# Side-chain replacements in a minibinder against a DUF4325 protein

The target was a bacterial DUF4325 domain-containing protein.

Target sequence: MKVELKKFGEILTSRPSGREAGLTIKAYFKPKPGDRIELDFTGVLAMGPSWLDEVLTALRSEYGKERVICLPSENASVSESLGIIEQQPGQQS

Starting binder sequence: NIYSKKFIKLLNLFIIFMAKAYRSGGISDKEFEKKYKDYIKMLKDLVKKETKDPKIIKEENEAIGDLAEDYEFVKEKIKELKKALQ

In silico complex, binder last:
Amino acid sequence: MKVELKKFGEILTSRPSGREAGLTIKAYFKPKPGDRIELDFTGVLAMGPSWLDEVLTALRSEYGKERVICLPSENASVSESLGIIEQQPGQQS
Amino acid sequence: NIYSKKFIKLLNLFIIFMAKAYRSGGISDKEFEKKYKDYIKMLKDLVKKETKDPKIIKEENEAIGDLAEDYEFVKEKIKELKKALQ
């Protein structure tokens, strides 16, 4: 299941709007058991780590970390924001 | 897209700066705050200089305001990283 994040905006920087996006994804896409949720960053112009943190936290807490897939992006702010969220001491692996 | 290309570029540079500051872990709180304030001033000045449509000015200024949460989030992540490395 692919979720186009640009549908929430081209500049994704606010934590409250990230929280709303997480709620919208759960309410409208309703992933079935076994579905992978693929986040598509195509068309996003800028993304902040707070927005991304809210969405990933909401989806991973509901569906589990391994079902939430971040698709590759050539946008530097997207890849760098992902790096902030996923790079940490004591990360599960 | 309706946004100034220069605004988007500078906004991306700020986000990249925060991520690089996090990965290095060596920046002081004072230097990180100074850089943040410098970027905010540059972004606000750029909106005033380059963007004329009042609707887009409002949206660009709102995006600038949102960066305060990004700054605080990354500042906390840097603090956590430094503590973990002790």
């Amino acid at each position: 299941m692919k979720v186009e994040l640009k549908k929430f905006g081209e500049i994704l920087t606010s934590r409250p709007s990230g929280r709303e996006a997480g709620l919208t994804i759960k309410a409208y896409f309703k992933p079935k058991p076994g579905d992978r949720i693929e986040l598509d960053f195509t068309g996003v112009l800028a993304m902040g780590p707070s927005w991304l943190d809210e969405v990933l936290t909401a989806l991973r807490s509901e569906y589990g970390k391994e079902r939430v897939i971040c698709l590759p992006s050539e946008n530097a702010s997207v890849s760098e924001s992902l790096g902030i969220i996923e790079q940490q001491p004591g990360q599960q692996s | 897209n309706i946004y100034s290309k220069k605004f988007i570029k500078l906004l991306n540079l700020f986000i990249i700066f925060m991520a690089k500051a996090y990965r290095s872990g060596g920046i002081s709180d004072k230097e990180f705050e100074k850089k943040y304030k410098d970027y905010i001033k540059m972004l606000k000045d750029l909106v005033k200089k380059e963007t004329k449509d009042p609707k887009i000015i409002k949206e660009e200024n709102e995006a600038i305001g949102d960066l305060a949460e990004d700054y605080e989030f990354v500042k906390e992540k840097i603090k956590e990283l430094k503590k973990a490395l002790q």

All structures and effects on binding described here were computed rather than measured, and may be mistaken.

## Candidate 1: F73Y

With F73Y, the model judged the binder about as likely to bind as the starting design, which remained the baseline. Binder Phe73, in helix 3, had rested against target Pro49, Asp53 and Ile85. Tyrosine kept the first two partners and exchanged Ile85 for Ile84, suggesting that either aromatic ring suited this surface.

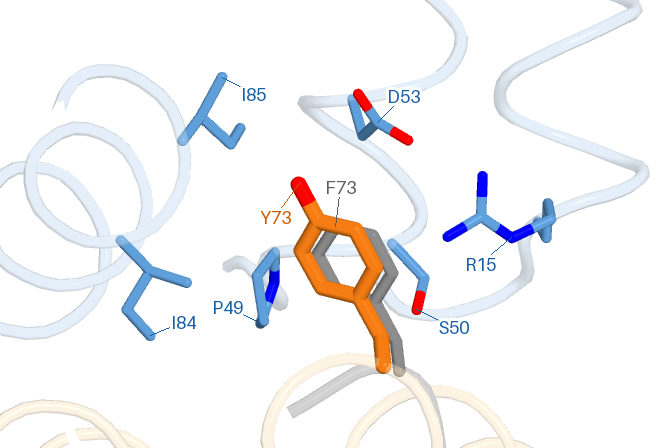
F73Y, with the old side chain in gray, the new one in orange, and target residues including Pro49, Asp53, Ile84 and Ile85 in blue. Only one of the repeated predictions is pictured each time, with dashes for its possible hydrogen bonds; a bond that most other predictions lack is treated as absent in the text.

## Candidate 2: L11P, D70Y and F73R

Together, L11P, D70Y and F73R made predicted binding far less likely. The model found no reliable arrangement of the complex, leaving only the old contacts as clues. Binder Asp70 had hydrogen-bonded to the backbone and side chain of target Ser50, a fit that bulky tyrosine might not match. Proline could also have distorted helix 1, and F73R removed the ring beside target Pro49.

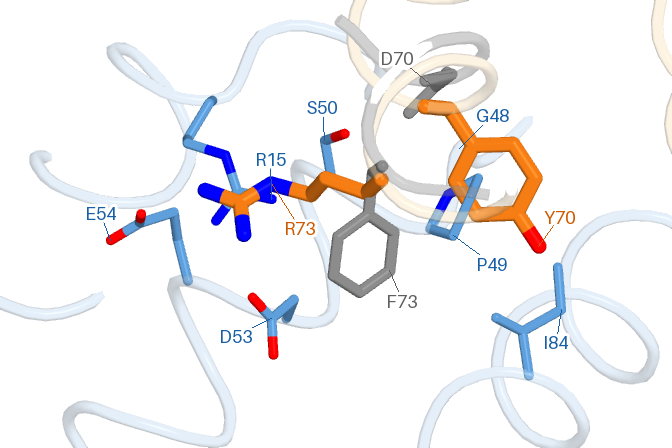
D70Y and F73R, overlaid on the baseline's pose near target Gly48, Pro49, Ser50 and Asp53.

## Candidate 3: D70E

D70E left the modelled likelihood of binding essentially unchanged and was not kept. The longer glutamate hydrogen-bonded to the backbone of target Ser14, Ser50 and Trp51, while binder Asp66 and Glu69 lost their hydrogen bonds to the target. Carboxylates are good partners for backbone amides, which may explain why both acids served here.

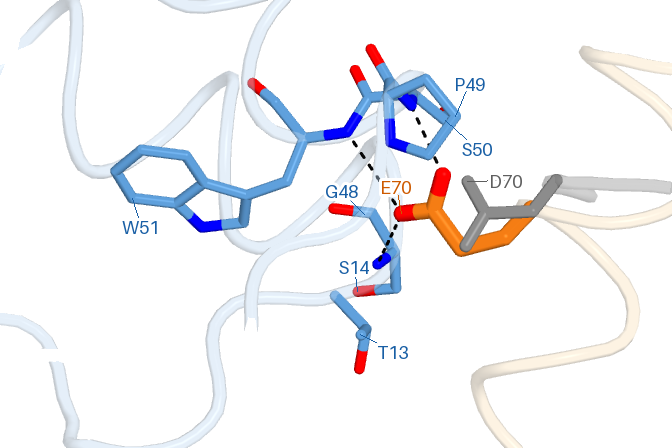
D70E among target Thr13, Ser14, Gly48, Pro49, Ser50 and Trp51.

## Candidate 4: L11I, K20A and L81F

The candidate carrying L11I, K20A and L81F was more likely to bind, by the model, and became the baseline. The binder's new isoleucine still met target Ile11 but no longer Ala46. Binder position 20 had no lasting contact before or after, and Phe81 lay against target Pro89 as leucine had.

Elsewhere, binder Phe7 reached target Ile11, and binder Tyr22 gained a hydrogen bond to the backbone of target Ile84. Aromatic rings often stack well on proline, but no single replacement could be credited.

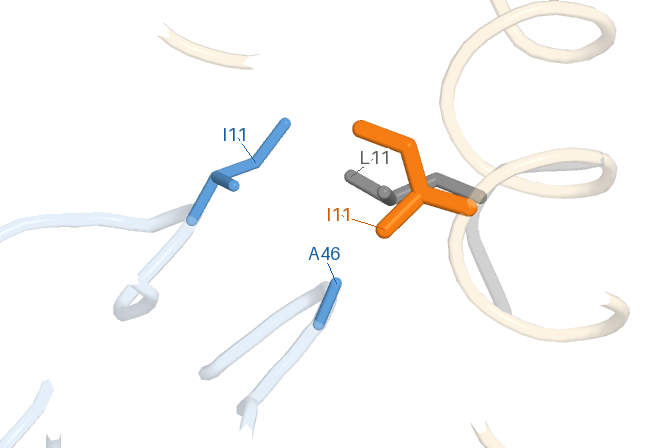
L11I beside target Ile11 and Ala46.

## Candidate 5: D70H, F73I and V74I

The model rated the combination of D70H, F73I and V74I much less likely to bind than the new baseline. It could not place this binder with confidence. Histidine removed the carboxylate facing target Ser50, while the isoleucines reshaped the surface that had met target Pro49, Asp53 and Ile84. Any of these changes could have contributed.

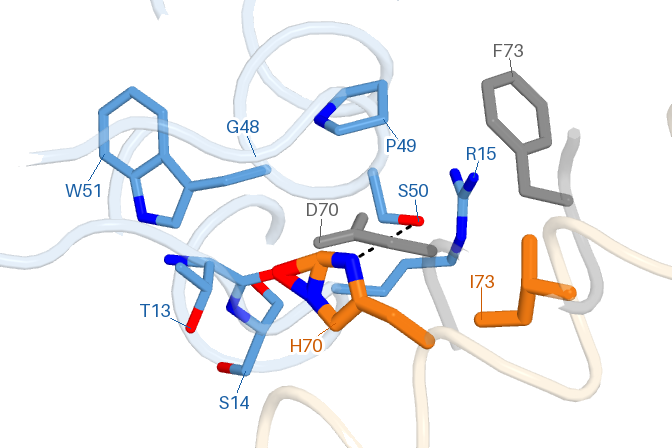
D70H and F73I near target Arg15, Gly48, Pro49 and Ser50.

## Candidate 6: I16N, R23D and F73K

After I16N, R23D and F73K, the predicted chance of binding fell sharply, and the binder's position was uncertain. Binder Arg23 had formed a salt bridge with target Glu80, which aspartate would be expected to repel. The other replacements put polar groups where hydrophobic ones had covered target Ala76 and Pro49.

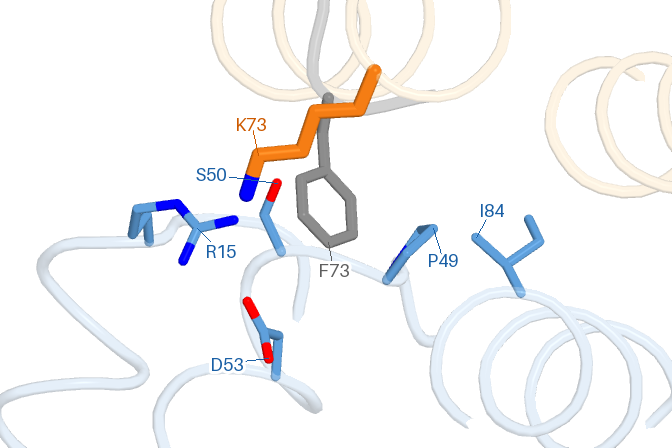
F73K with target Arg15, Pro49, Ser50, Asp53 and Ile84.

## Candidate 7: R23T, S24T and D70Y

R23T, S24T and D70Y gave a design far less likely to bind in the model, with no dependable structure for the complex. Binder Ser24 had only grazed target Gly90. The likelier causes were therefore the loss of binder Asp70, which held target Ser50, or of binder Arg23, which paired with target Glu80.

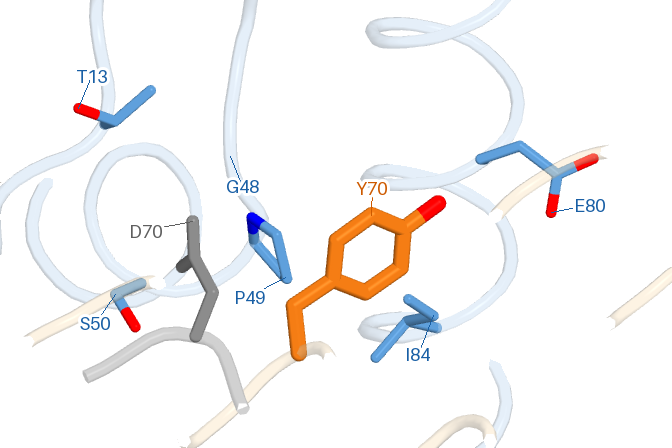
D70Y near target Thr13, Gly48, Pro49 and Ser50.

## Candidate 8: I78W

On its own, I78W made binding much less likely, according to the model. Binder Ile78 had made only glancing contact with target Pro89, and tryptophan found no consistent partner. Next door, binder Lys77 lost a hydrogen bond to the backbone of target Ile84, although binder Phe73 and Phe81 gained packing. The large ring may have disturbed its neighbours, but the contacts did not explain so large a drop.

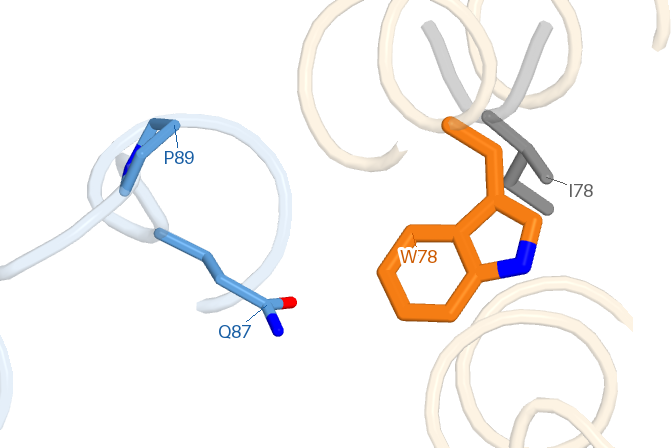
I78W with target Gln87 and Pro89.

## Candidate 9: Y3F

Y3F made no appreciable difference to the predicted likelihood of binding, so the baseline kept tyrosine. Both rings, in the binder's opening loop, leaned on target Ile11. Nearby packing shifted, but the hydroxyl appeared dispensable.

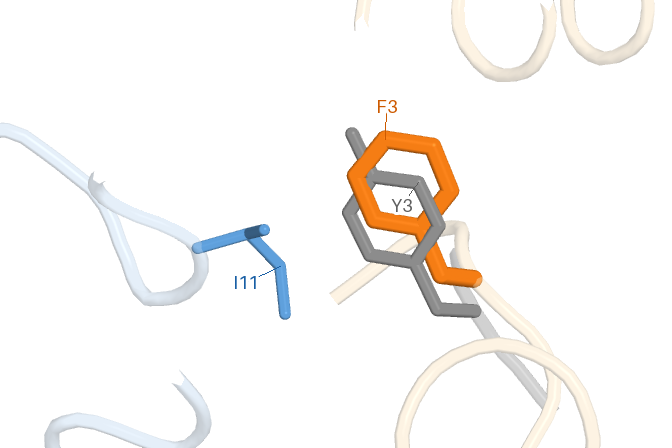
Y3F beside target Ile11.

## Candidate 10: F7V, L67D and D70P

Modelled binding became far less likely with F7V, L67D and D70P, and no trustworthy pose emerged. Valine shortened a side chain that had reached target Ile11, and aspartate introduced charge where leucine had brushed target Thr13. Proline could not supply the side-chain hydrogen bonds to target Ser50 and may also have bent helix 3.

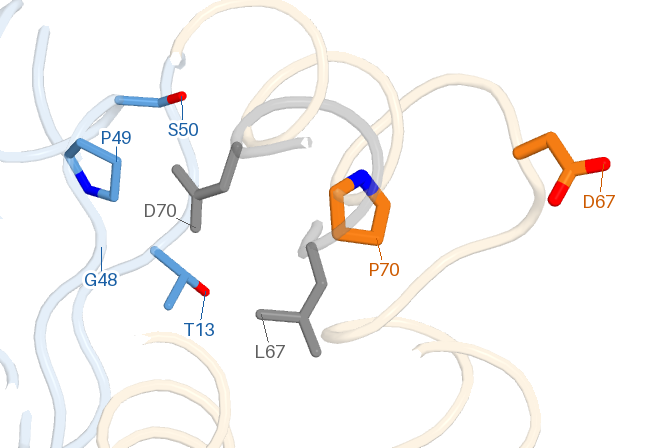
D70P and L67D, superimposed on the baseline's pose near target Thr13, Gly48, Pro49 and Ser50.

## Candidate 11: I15R, A63L and E69D

A binder with I15R, A63L and E69D was less likely to bind, by the model. Binder Ile15 had sat against target Ser77, whereas arginine reached target Met47 and Gly48, hydrogen-bonding to the Met47 backbone. Binder Leu63 met target Ile11, and binder Asp69 preserved the glutamate's hydrogen bonds.

However, binder Phe7 and Ile11 both lost contact with target Ile11, and binder Asn12 lost its bond to target Ser77. The new contacts may have displaced more useful ones.

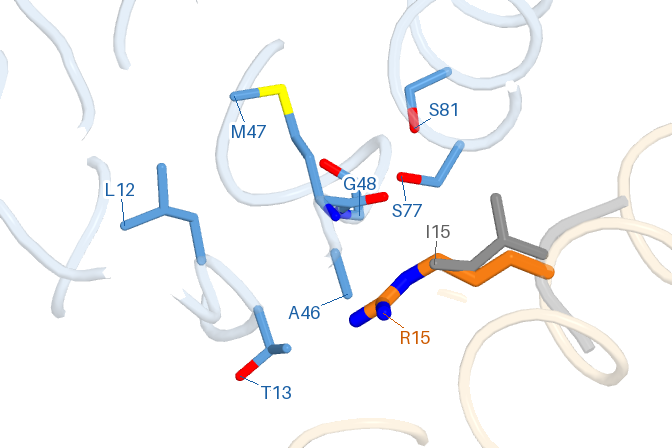
I15R among target Thr13, Met47, Gly48 and Ser77.

## Candidate 12: F81R

F81R made the design more likely to bind in the model and joined the baseline. Phenylalanine had simply rested on target Pro89. Arginine retained that contact and added hydrogen bonds to target Ser93 and to the backbone of target Pro89 and Gln91.

Arginine combines a long nonpolar stem with a tip rich in hydrogen-bond donors, which plausibly suited the target's C-terminal loop. As the only replacement, it accounted for the gain, even though binder Tyr22 gave up some contacts.

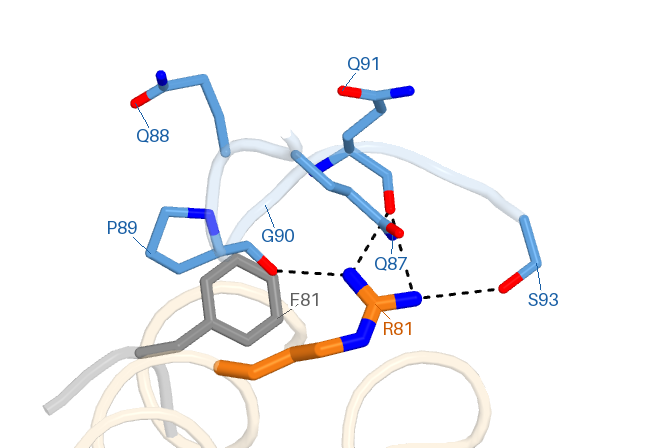
F81R alongside target Pro89, Gly90, Gln91 and Ser93.

## Candidate 13: I15L, E69R and K77E

Against this baseline, I15L, E69R and K77E greatly lowered the predicted likelihood of binding. Binder Leu15 touched more of the target than isoleucine had, but binder Arg69 lost the glutamate's hold on target Arg15 and Ser50. Binder Glu77 gave up the lysine's bond to the backbone of target Ile84 and sat near the negatively charged target Asp53. Repulsion from either charge reversal may have outweighed the added packing.

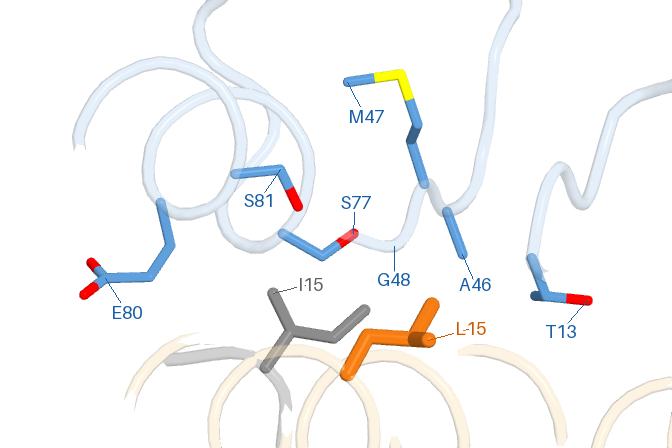
I15L among target Thr13, Ala46, Met47, Gly48 and Ser77.

## Candidate 14: E69H, D70Y and K77L

The model found binding far less likely when E69H, D70Y and K77L were combined. Binder His69 lay against target Ser14 and Pro16, binder Tyr70 covered target Gly48 and Pro49, and binder Leu77 scarcely reached target Ile84 and Gln88. The old residues' hydrogen bonds to target Arg15, Ser50 and Ile84 were all gone, and packing alone apparently could not replace them.

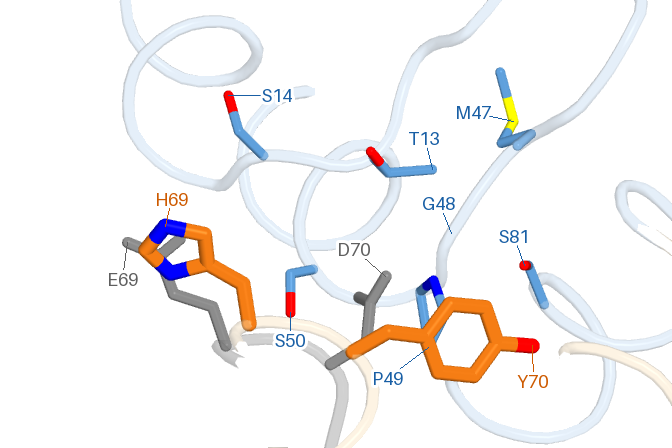
D70Y and E69H near target Ser14, Gly48, Pro49 and Ser50.

## Candidate 15: K77M

K77M left the binder less likely to bind, as modelled. Methionine still lay against target Ile84 and also met Gln88, but it lacked the amino group that had hydrogen-bonded to the Ile84 backbone. Binder Arg81 also lost its bond to target Pro89. Since methionine roughly matches lysine's shape, the result suggested that the charged tip mattered.

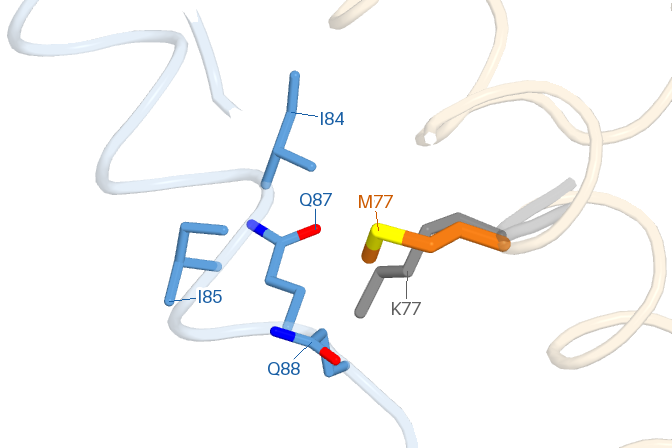
K77M beside target Ile84, Ile85, Gln87 and Gln88.

## Candidate 16: I15R, R23H and A84L

With I15R, R23H and A84L, the computed chance of binding dropped steeply, and the model could not settle on a pose. Arginine added bulk and charge near target Ser77, histidine was a poor salt-bridge partner for target Glu80, and leucine may have crowded target Pro89. Their effects could not be separated.

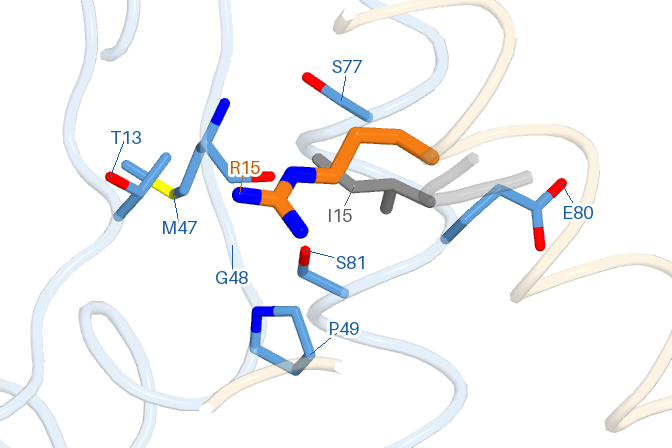
I15R near target Met47, Gly48, Ser77 and Glu80.

## Candidate 17: D70S

The single replacement D70S made predicted binding far less likely. Serine still touched target Pro49 and hydrogen-bonded to the side chain of target Ser50, but it lost aspartate's bond to the Ser50 backbone and its contact with Gly48. Binder Glu69 and Lys77 lost hydrogen bonds too. Since glutamate had been tolerated, the site seemed to need a carboxylate able to reach the target's backbone.

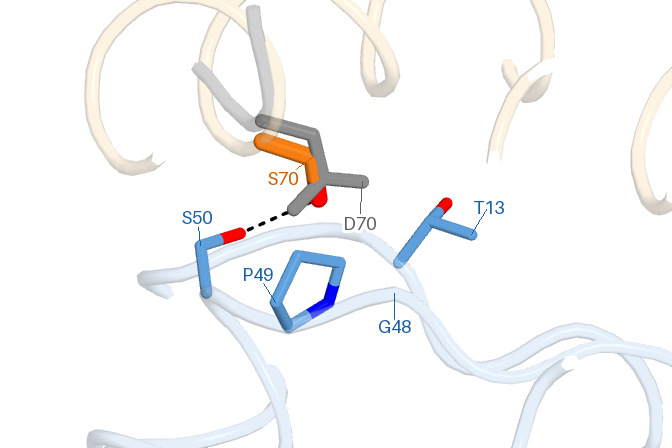
D70S with target Thr13, Gly48, Pro49 and Ser50.

## Candidate 18: I15L, R23Q and D70A

Combining I15L, R23Q and D70A produced a binder much less likely to bind, by the model. Binder Leu15 stayed against target Ser77, while binder Gln23 traded the salt bridge with target Glu80 for a hydrogen bond to Gln87. Binder Ala70 touched only target Pro49. In light of D70S, the missing carboxylate was the leading suspect, though it was not isolated here.

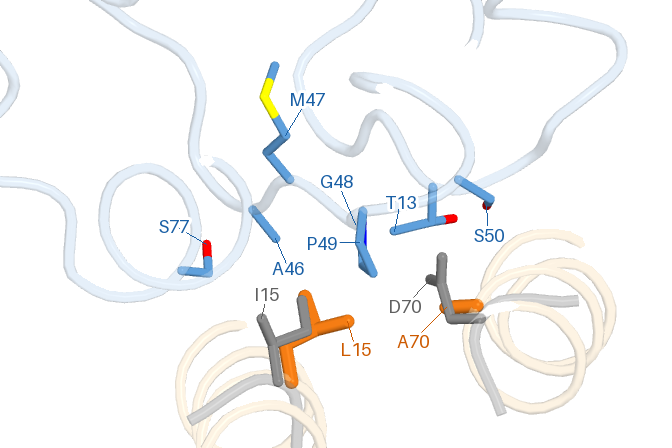
I15L and D70A near target Gly48, Pro49, Ser50 and Ser77.

## Candidate 19: N1T, I16F and A19E

N1T, I16F and A19E left modelled binding about as likely as before, and the baseline stood. Binder Thr1 hydrogen-bonded to target Glu10, which asparagine had only touched. The contact at binder position 16 moved from target Ala76 to Glu80, and binder Glu19 kept alanine's contacts with target Glu80 and Ile84. Binder Arg23 lost its salt bridge, so that pairing was apparently either dispensable or compensated.

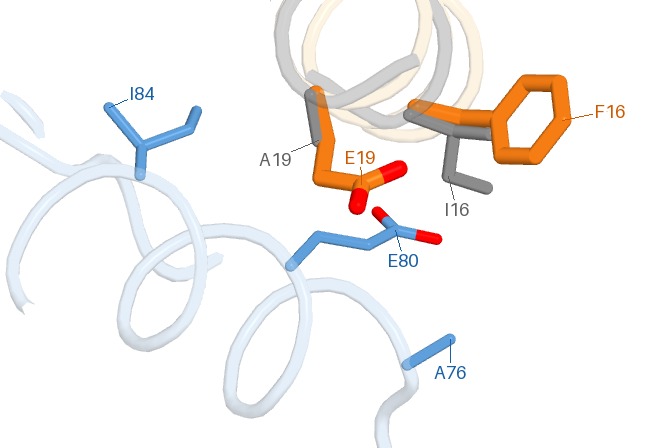
A19E and I16F beside target Ala76, Glu80 and Ile84.

## The final design: L11I, K20A and L81R

Candidate 12 ranked best overall. It carried L11I and K20A, plus arginine in place of the original binder Leu81. The model judged it far more likely to bind than the starting design and was confident in its interface.

Final binder sequence: NIYSKKFIKLINLFIIFMAAAYRSGGISDKEFEKKYKDYIKMLKDLVKKETKDPKIIKEENEAIGDLAEDYEFVKEKIKERKKALQ

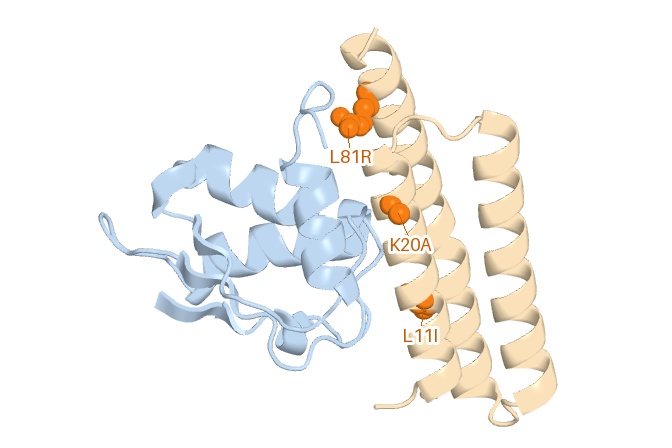
The whole final complex, with the target in pale blue, the binder in pale orange and the side chains that differ from the start as orange spheres.

## What the predictions favored

The clearest preference was for an acid at binder position 70, hydrogen-bonded to the target's backbone around Ser50. Aspartate and glutamate both served, whereas every candidate lacking an acid there fared far worse. Nearby, binder position 73 accepted phenylalanine or tyrosine against target Pro49 and Asp53. Nonaromatic residues there accompanied large losses, but were tried only alongside other replacements.

Further along helix 3, the predictions favored long, positively charged hydrogen-bond donors: binder Lys77 for the backbone of target Ile84, and binder Arg81 for target Pro89, Gln91 and Ser93. On helix 1, the best design placed hydrophobic side chains against target Ile11 and Leu45, with binder Asn12 and Tyr22 bonding to the target's backbone. Binder positions 1, 3, 16 and 19 allowed some variation.

The predictions argued against removing the acid at binder position 70, losing the charged tip at 77 or placing tryptophan at 78. More tentatively, because the evidence came from combined replacements, they disfavored proline within the binder's helices, arginine at 15, replacing Arg23, and reversing the charges at 69 and 77.